The target is a nuclease from Sphingobacterium, and the sequence used here may be just one domain of it.

Target sequence: MRTFLISLLLFCSLCACESIQGFQQYVQVASDFPQQQEELGEFVRVASYIDGDTFWAIRADSTRMKIRLIGIDAPETKTVFNKKKHPYGAVSKAYLTEVLSKSPSVSLKFDVDSLDRYGRTLAYVFLEDGTFLNELMLRKGHAMTMTIPPNVKHQELLLAAQREARENGRGLWKEN

The site is built mostly from loops. It includes acidic Asp73 and Glu76, a stretch bearing Arg117 and Tyr118, and nonpolar Met144, Met146, Leu172 and Trp173, with Arg163 and Arg166 on a nearby helix. The binder is a 72-residue miniprotein with an N-terminal loop and two helices.

Starting binder sequence: MSKKEKYKLDKDELSEEDFKEYLDIKNKFYFNQVKVSKETGDEKEMEEIKKEYLKKMDELFERAWKKKQKKQ

Predicted structure:
């Protein structure tokens, strides 16, 4: 009976310590070892949403940045006159908003070009749970692939995600 | 001209008429992608549609940029 209680207390302590140590270890590794920081990405806080491939974030130094998801294109949110056009821009934005609302911060990884000519940060975006947001948007049919050289690092993965969405009739690929 | 200067105007800087054309090009791209996917699923044809989309967008933004330069 006493041995059983001791084992239970140790188990609870180990679970709590592992969670805290995991986060503290990430922060320490990212700051002390720049090469491993590149592997983990840059953490930023999600601020607000623009459309299905673009959102606002805040860096650790409090500067604002507009994040553009590499390799994908979401339908336009504005529609003039043409009610018969695909209204999926709003649906795509709503999906991105829902997914990001559950991840207060995201990790950014970059390709060759990290800025476009409009000052947007070009990134591969990873949620706190490890979800690859760029890939998820394609796999669920909320965007289409749009590879712009030289940013081709994940081109095949993103094409495969779109193929899965197409073959399963998801989102943009639903029959009308 | 390098690829780094592909678009000198943001879509939000387009005139109302140019923005309408931008929307038409983009919506047609989406429509044609879905159409080819449904009819054949030919990924080579889908890639050609993407190339034509990018070409039309380049022409639109280049024309819009030239109009802005002539006003100066």
């Amino acid at each position: 009976m006493r041995t059983f209680l001791i084992s239970l207390l140790l188990f609870c302590s180990l679970c709590a310590c592992e969670s805290i140590q995991g986060f503290q270890q990430y922060v320490q590794v990212a700051s002390d070892f720049p090469q491993q920081q590149e592997e983990l990405g840059e953490f930023v806080r999600v601020a607000s949403y623009i459309d299905g491939d673009t959102f606002w974030a805040i860096r650790a130094d409090s500067t604002r940045m507009k994040i553009r998801l590499i390799g994908i294109d979401a339908p336009e949110t504005k529609t003039v006159f043409n009610k018969k056009k695909h209204p999926y821009g709003a649906v795509s934005k709503a999906y991105l908003t829902e997914v990001l609302s559950k991840s207060p911060s995201v990790s950014l990884k970059f390709d060759v070009d990290s800025l476009d000519r409009y000052g947007r940060t070009l990134a591969y975006v990873f949620l706190e749970d490890g979800t690859f947001l760029n890939e998820l948007m394609l796999r669920k049919g909320h965007a289409m692939t749009m590879t712009i050289p030289p940013n081709v690092k994940h081109q095949e993965l993103l094409l495969a995600a779109q193929r899965e969405a197409r073959e399963n009739g998801r989102g943009l690929w639903k029959e009308n | 001209m390098s690829k780094k200067e592909k678009y000198k105007l943001d879509k939000d800087e387009l005139s109302e008429e140019d923005f309408k054309e931008y929307l038409d090009i983009k919506n047609k791209f989406y429509f044609n992608q879905v159409k080819v996917s449904k009819e054949t699923g030919d990924e080579k044809e889908m890639e050609e549609i993407k190339k034509e989309y990018l070409k039309k967008m380049d022409e639109l933004f280049e024309r819009a940029w030239k109009k802005k330069q002539k006003k100066q």

All structures and binding effects here are computed, and none is measured. Each variant is compared with the parent sequence, meaning the best design so far.

With F19D and S37Y together, binding is expected to decrease. In the binder's first helix, Asp19 trades packing on target Lys78 for a salt bridge, while Tyr37 lies against target Arg166 and Trp173 without serine's hydrogen bond to the arginine. Binder Glu43 also loses its salt bridge to Arg163. Either substitution could be responsible.

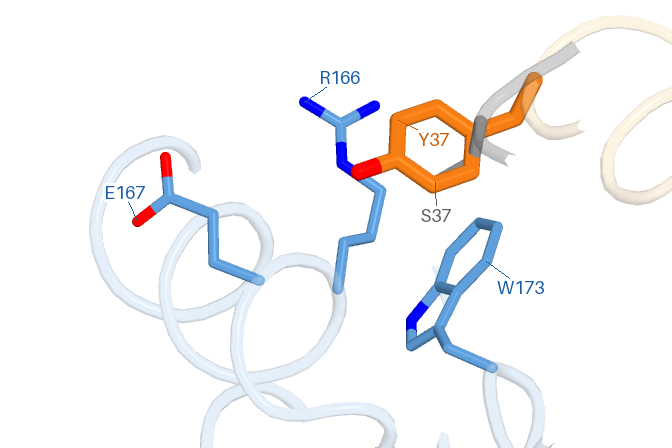
S37Y beside target Arg166, Glu167 and Trp173, with the old side chain gray, the new one orange and target residues blue. The close-ups each come from a single predicted structure, whose polar contacts are dashed; the text goes by what most predictions agree on, which may be fewer bonds.

For E5R with F29V, the predicted result is a large loss, with no reliable placement of the binder. Binder Glu5 has no steady contact, whereas Phe29 rests on target Met144 and Met146. Valine may be too short to reach them, though the charge reversal could also matter.

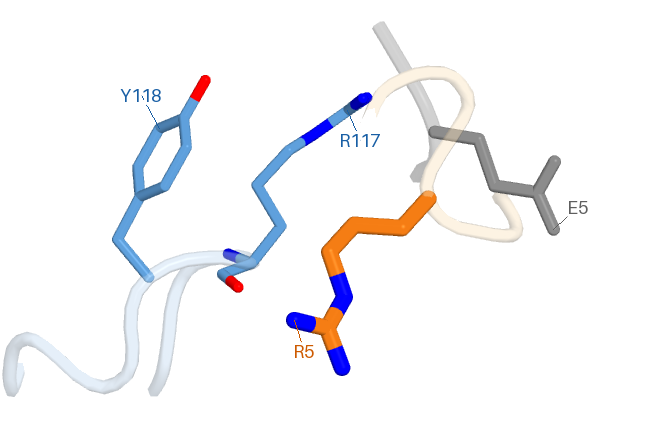
E5R overlaid on the parent's pose, near target Arg117 and Tyr118.

The model suggests that K4N with Y30F enhances binding. Binder position 4 makes no steady contact before or after. Phe30 gives up tyrosine's hydrogen bonds to target Asp73 and Ala74 but still packs on Ala74, Pro75, Met144 and Leu172, and binder Tyr53 now hydrogen-bonds to Asp73. The hydroxyl at 30 thus seems dispensable, although neither substitution is tested alone. Both enter the parent sequence.

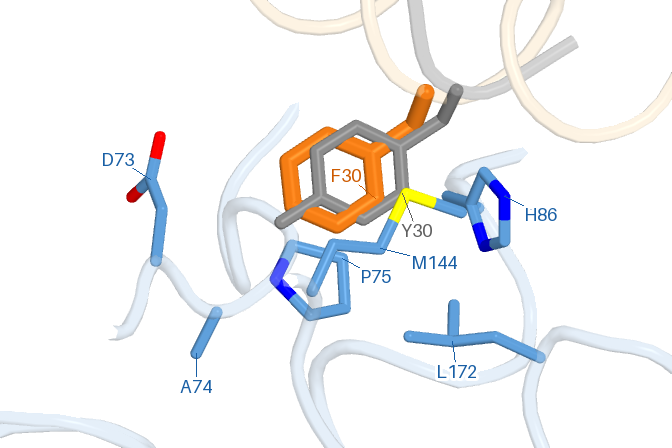
Y30F among target Asp73, Ala74, Pro75, His86, Met144 and Leu172.

With Y7L, binding is expected to stay about level. The binder's loop loses the packing of Tyr7 on target Arg117 and Tyr118, and leucine finds no steady partner, so that contact apparently contributes little here. The parent sequence stays.

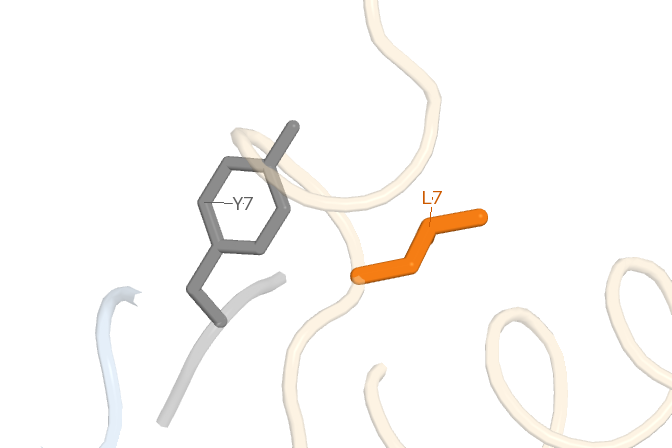
Y7L, with the parent overlaid on the variant's pose and no target residue close enough to draw.

For L9I with L54K, the prediction is a large loss, and the binder has no dependable pose. Binder Leu9 only grazes target Tyr118, but Leu54, in the second helix, packs on Met146 and Ile148. A charge against that nonpolar surface is the likelier cause.

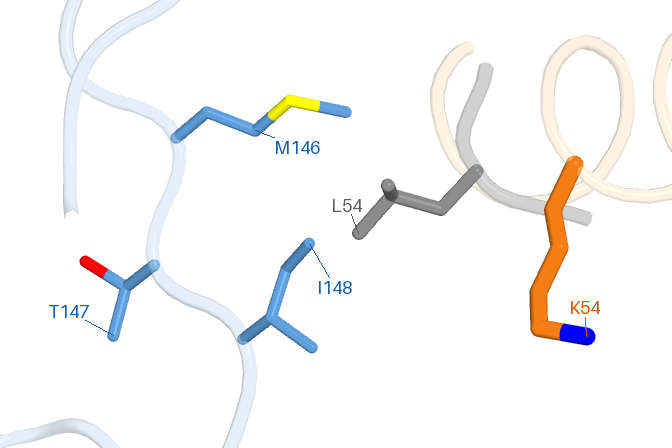
L54K beside target Met146, Thr147 and Ile148.

According to the model, F30V greatly diminishes binding, leaving no credible pose. The binder's Phe30 ring spans target Asp73, Ala74, Pro75, Met144 and Leu172. Valine is also hydrophobic, but probably too small to fill this space, and its branching suits a helix less well.

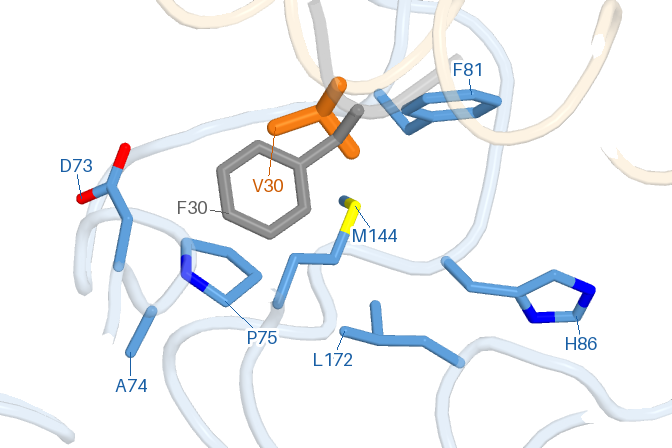
F30V with target Asp73, Ala74, Pro75, Phe81, His86, Met144 and Leu172.

Once K26E is introduced, binding is expected to fall. Binder Lys26 forms salt bridges with target Asp73 and Glu76 and hydrogen-bonds to the Ala74 backbone. Glutamate loses these and brings its negative charge close to Asp73, which suggests repulsion.

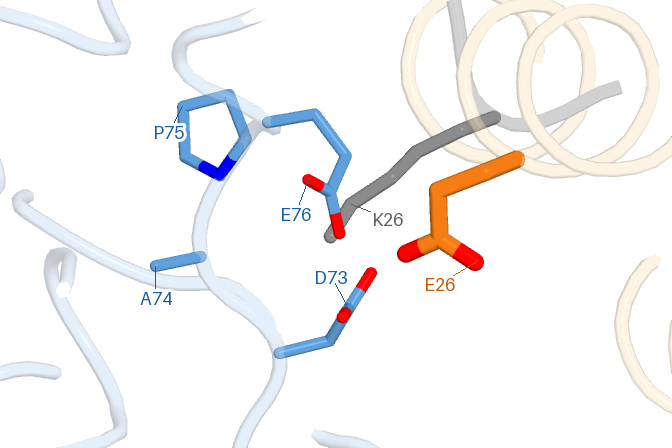
K26E facing target Asp73, Ala74, Pro75 and Glu76.

For K26Q, the computed result is rough parity with the parent sequence, which is retained. Glutamine forms no salt bridges, but it hydrogen-bonds to the backbone of target Ala74 and Glu76 and still packs on Pro75. A neutral hydrogen-bond donor evidently can stand in for the positive charge.

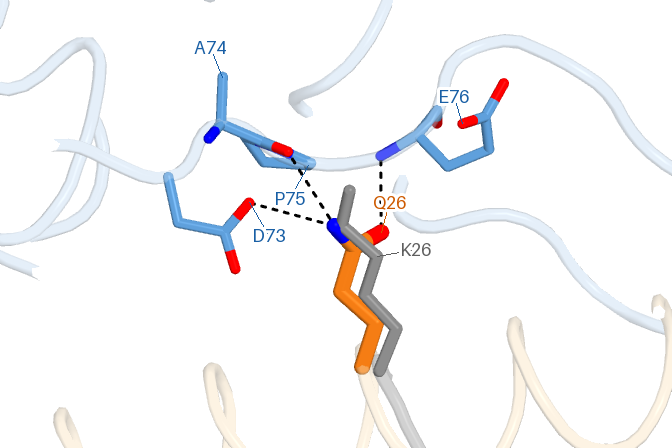
K26Q beside target Asp73, Ala74, Pro75 and Glu76.

The model indicates that D12V sharply weakens binding, and no trustworthy pose emerges. Binder Asp12 only brushes target Lys78, so the contacts do not explain an effect this large. The aspartate may help shape the binder's loop.

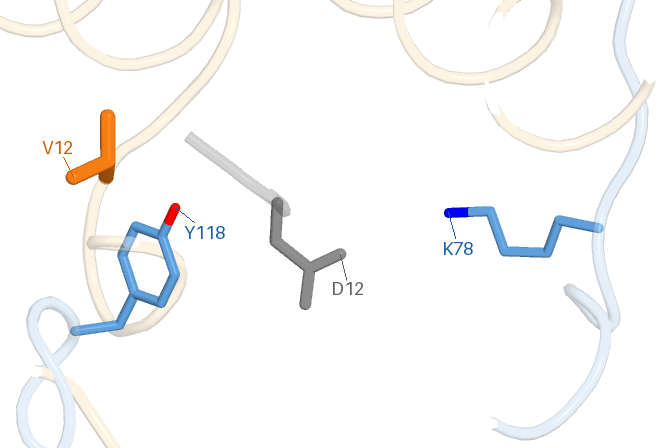
D12V overlaid on the parent's pose, near target Lys78 and Tyr118.

With Q33V and D58A, binding is expected to decrease. Binder Val33 keeps glutamine's packing on target Met144 and adds Trp173, but Ala58 gives up a salt bridge with Arg117. Binder Ser37 also loses its hydrogen bond to Arg166. The lost polar contacts may outweigh the added packing.

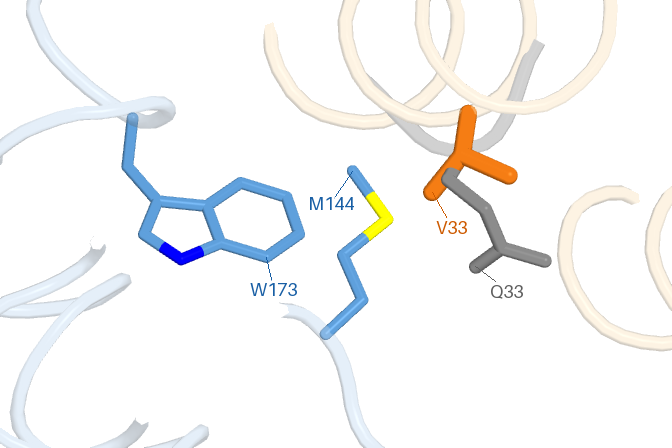
Q33V beside target Met144 and Trp173.

For K26L with L54F, the predicted result is a large loss, without a reliable pose. Leucine at binder position 26 cannot offer the target's acidic loop the hydrogen bonds that lysine or glutamine does, and phenylalanine at 54 may crowd Met146 and Ile148. The two effects cannot be separated.

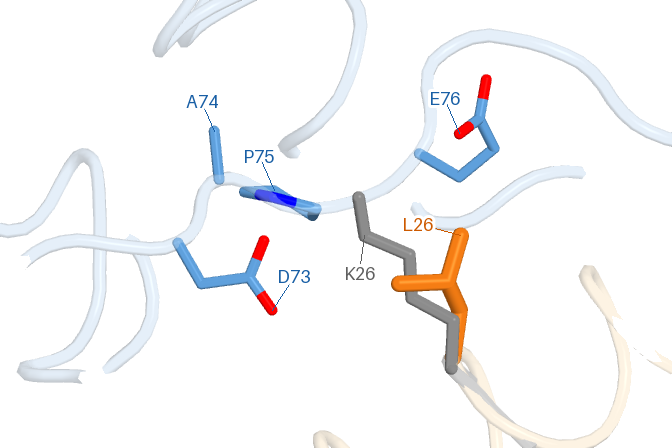
K26L overlaid on the parent's pose, with target Asp73, Ala74, Pro75 and Glu76.

In the model, Y7H with F29K greatly diminishes binding, and the binder's placement becomes uncertain. Binder Tyr7, against target Arg117 and Tyr118, has already proved replaceable by leucine. Suspicion therefore falls more on position 29, where a charged side chain replaces a ring packed on target Met146.

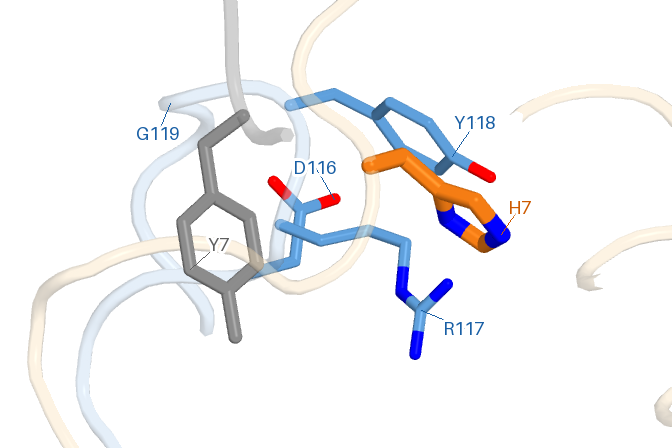
Y7H overlaid on the parent's pose, near target Asp116, Arg117, Tyr118 and Gly119.

With K50Q, binding is expected to increase. In the binder's second helix, Lys50 hydrogen-bonds to both the side chain and backbone of target Thr145. Glutamine bonds to the backbone of Thr145 and Thr147 and still packs on Met146. A neutral amide plausibly suits this uncharged stretch because it costs less to strip of water. K50Q joins the parent sequence.

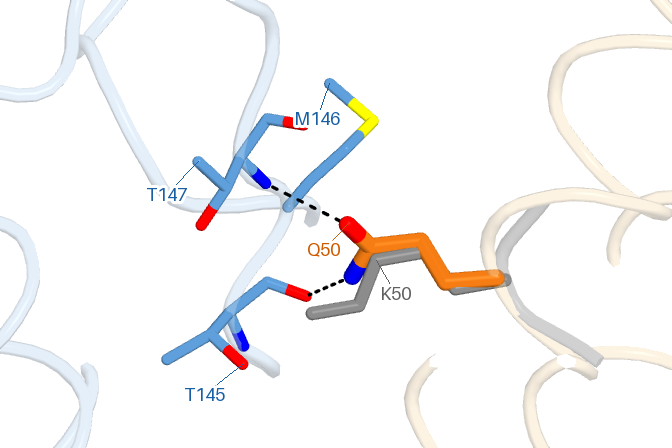
K50Q along target Thr145, Met146 and Thr147.

For Y22A with K26E, the prediction is a large loss, and the binder shifts on the target. Binder Ala22 loses tyrosine's hydrogen bond and packing with target Glu76, while Glu26 puts a like charge beside that same residue. K26E was unfavorable alone in an earlier parent, and removing Tyr22 probably compounds the damage.

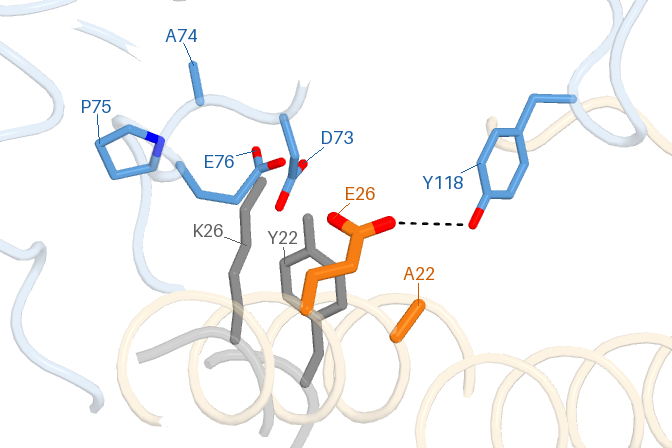
K26E and Y22A with target Asp73, Ala74, Pro75, Glu76 and Tyr118.

The model suggests that M46D diminishes binding. Binder Met46 packs on target Arg166 and Trp173, whereas aspartate makes only glancing contact with Gln162 and Arg166. Despite the nearby positive charge, this position seems to need nonpolar reach.

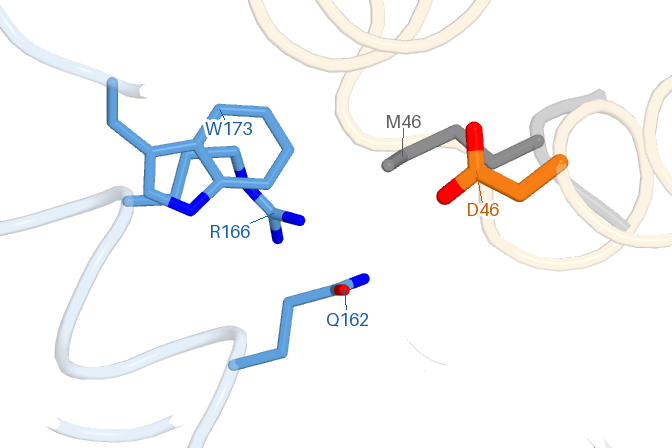
M46D near target Gln162, Arg166 and Trp173.

With K11R and L54M, binding is expected to drop steeply. Yet binder Arg11 keeps the salt bridges to target Asp51 and Glu76, and Met54 still packs on Met146 and Ile148. Arg11 no longer packs on Glu76, and binder Lys26 loses its salt bridge there, but these small changes hardly explain the size of the loss.

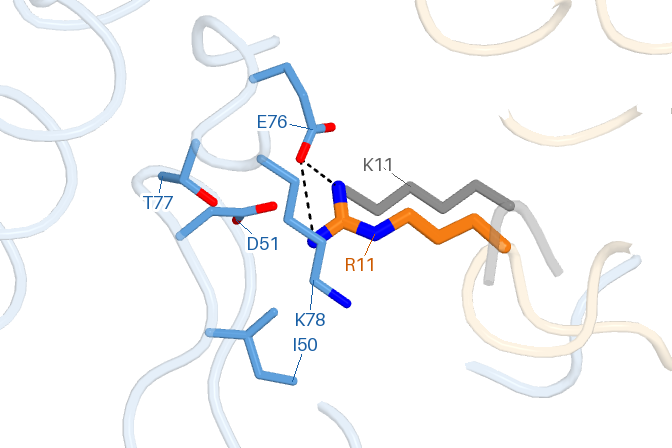
K11R among target Ile50, Asp51, Glu76, Thr77 and Lys78.

For K8G with L9V, the computed result is a gain. Glycine removes the positive charge that binder Lys8 holds near target Arg117. Val9 packs on Tyr118, which leucine only grazed, and its backbone hydrogen-bonds to Arg120. Binder Ser2 also gains hydrogen bonds to target Asp113, Ser114 and Leu115. Less repulsion and more flexibility may let the loop settle onto the target, though the credit belongs to the pair. Both are carried forward.

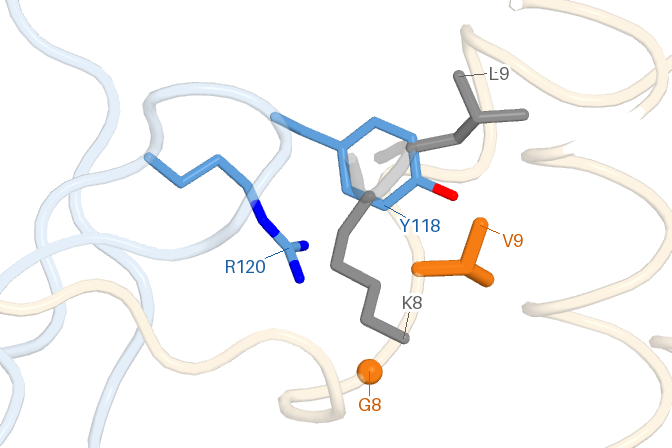
K8G and L9V near target Tyr118 and Arg120, with the parent overlaid on the variant's pose.

According to the model, F30D greatly weakens binding. Binder Asp30 hydrogen-bonds to the backbone of target Glu76, but abandons the ring's packing on Met144 and Leu172 and sits near the like charge of Asp73. The pose shifts, and binder Ser2 loses its new hydrogen bonds. As with valine, losing the ring seems costly.

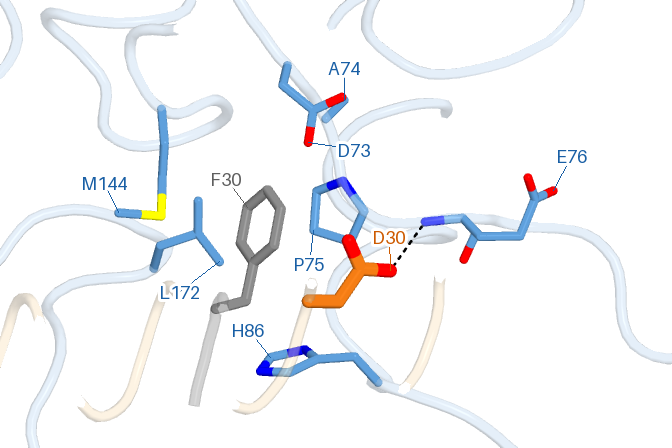
F30D among target Asp73, Ala74, Pro75, Glu76, His86, Met144 and Leu172.

The best design carries K4N, K8G, L9V, Y30F and K50Q. It is predicted to bind far better than the starting design, and its modelled interface is confident.

Final binder sequence: MSKNEKYGVDKDELSEEDFKEYLDIKNKFFFNQVKVSKETGDEKEMEEIQKEYLKKMDELFERAWKKKQKKQ

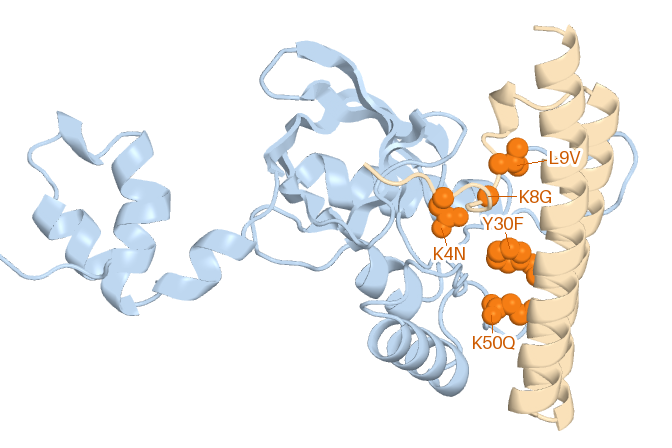
The final complex, with the target pale blue, the binder pale orange and side chains that differ from the start as orange spheres.

Against this target, the predictions favor an aromatic ring at binder position 30, a long nonpolar side chain at 46 against target Trp173, and a neutral amide at 50 beside the Thr145 backbone. They also support keeping binder Phe29 and Leu54 by the target's methionines, although these were changed only in pairs. Facing target Asp73 and Glu76, they favor a hydrogen-bond donor such as lysine or glutamine at binder position 26, probably helped by Tyr22.

In the binder's loop, the predictions favor Gly8 with Val9, and retaining Asp12. In the final model this loop lies along the target, with binder Tyr7 now packed on target Ile70, Leu122, Met146 and Ile148, so its earlier tolerance of substitution may no longer hold. What the predictions disfavor most clearly is negative charge beside the target's acidic loop, and small or charged side chains where the binder covers nonpolar surface.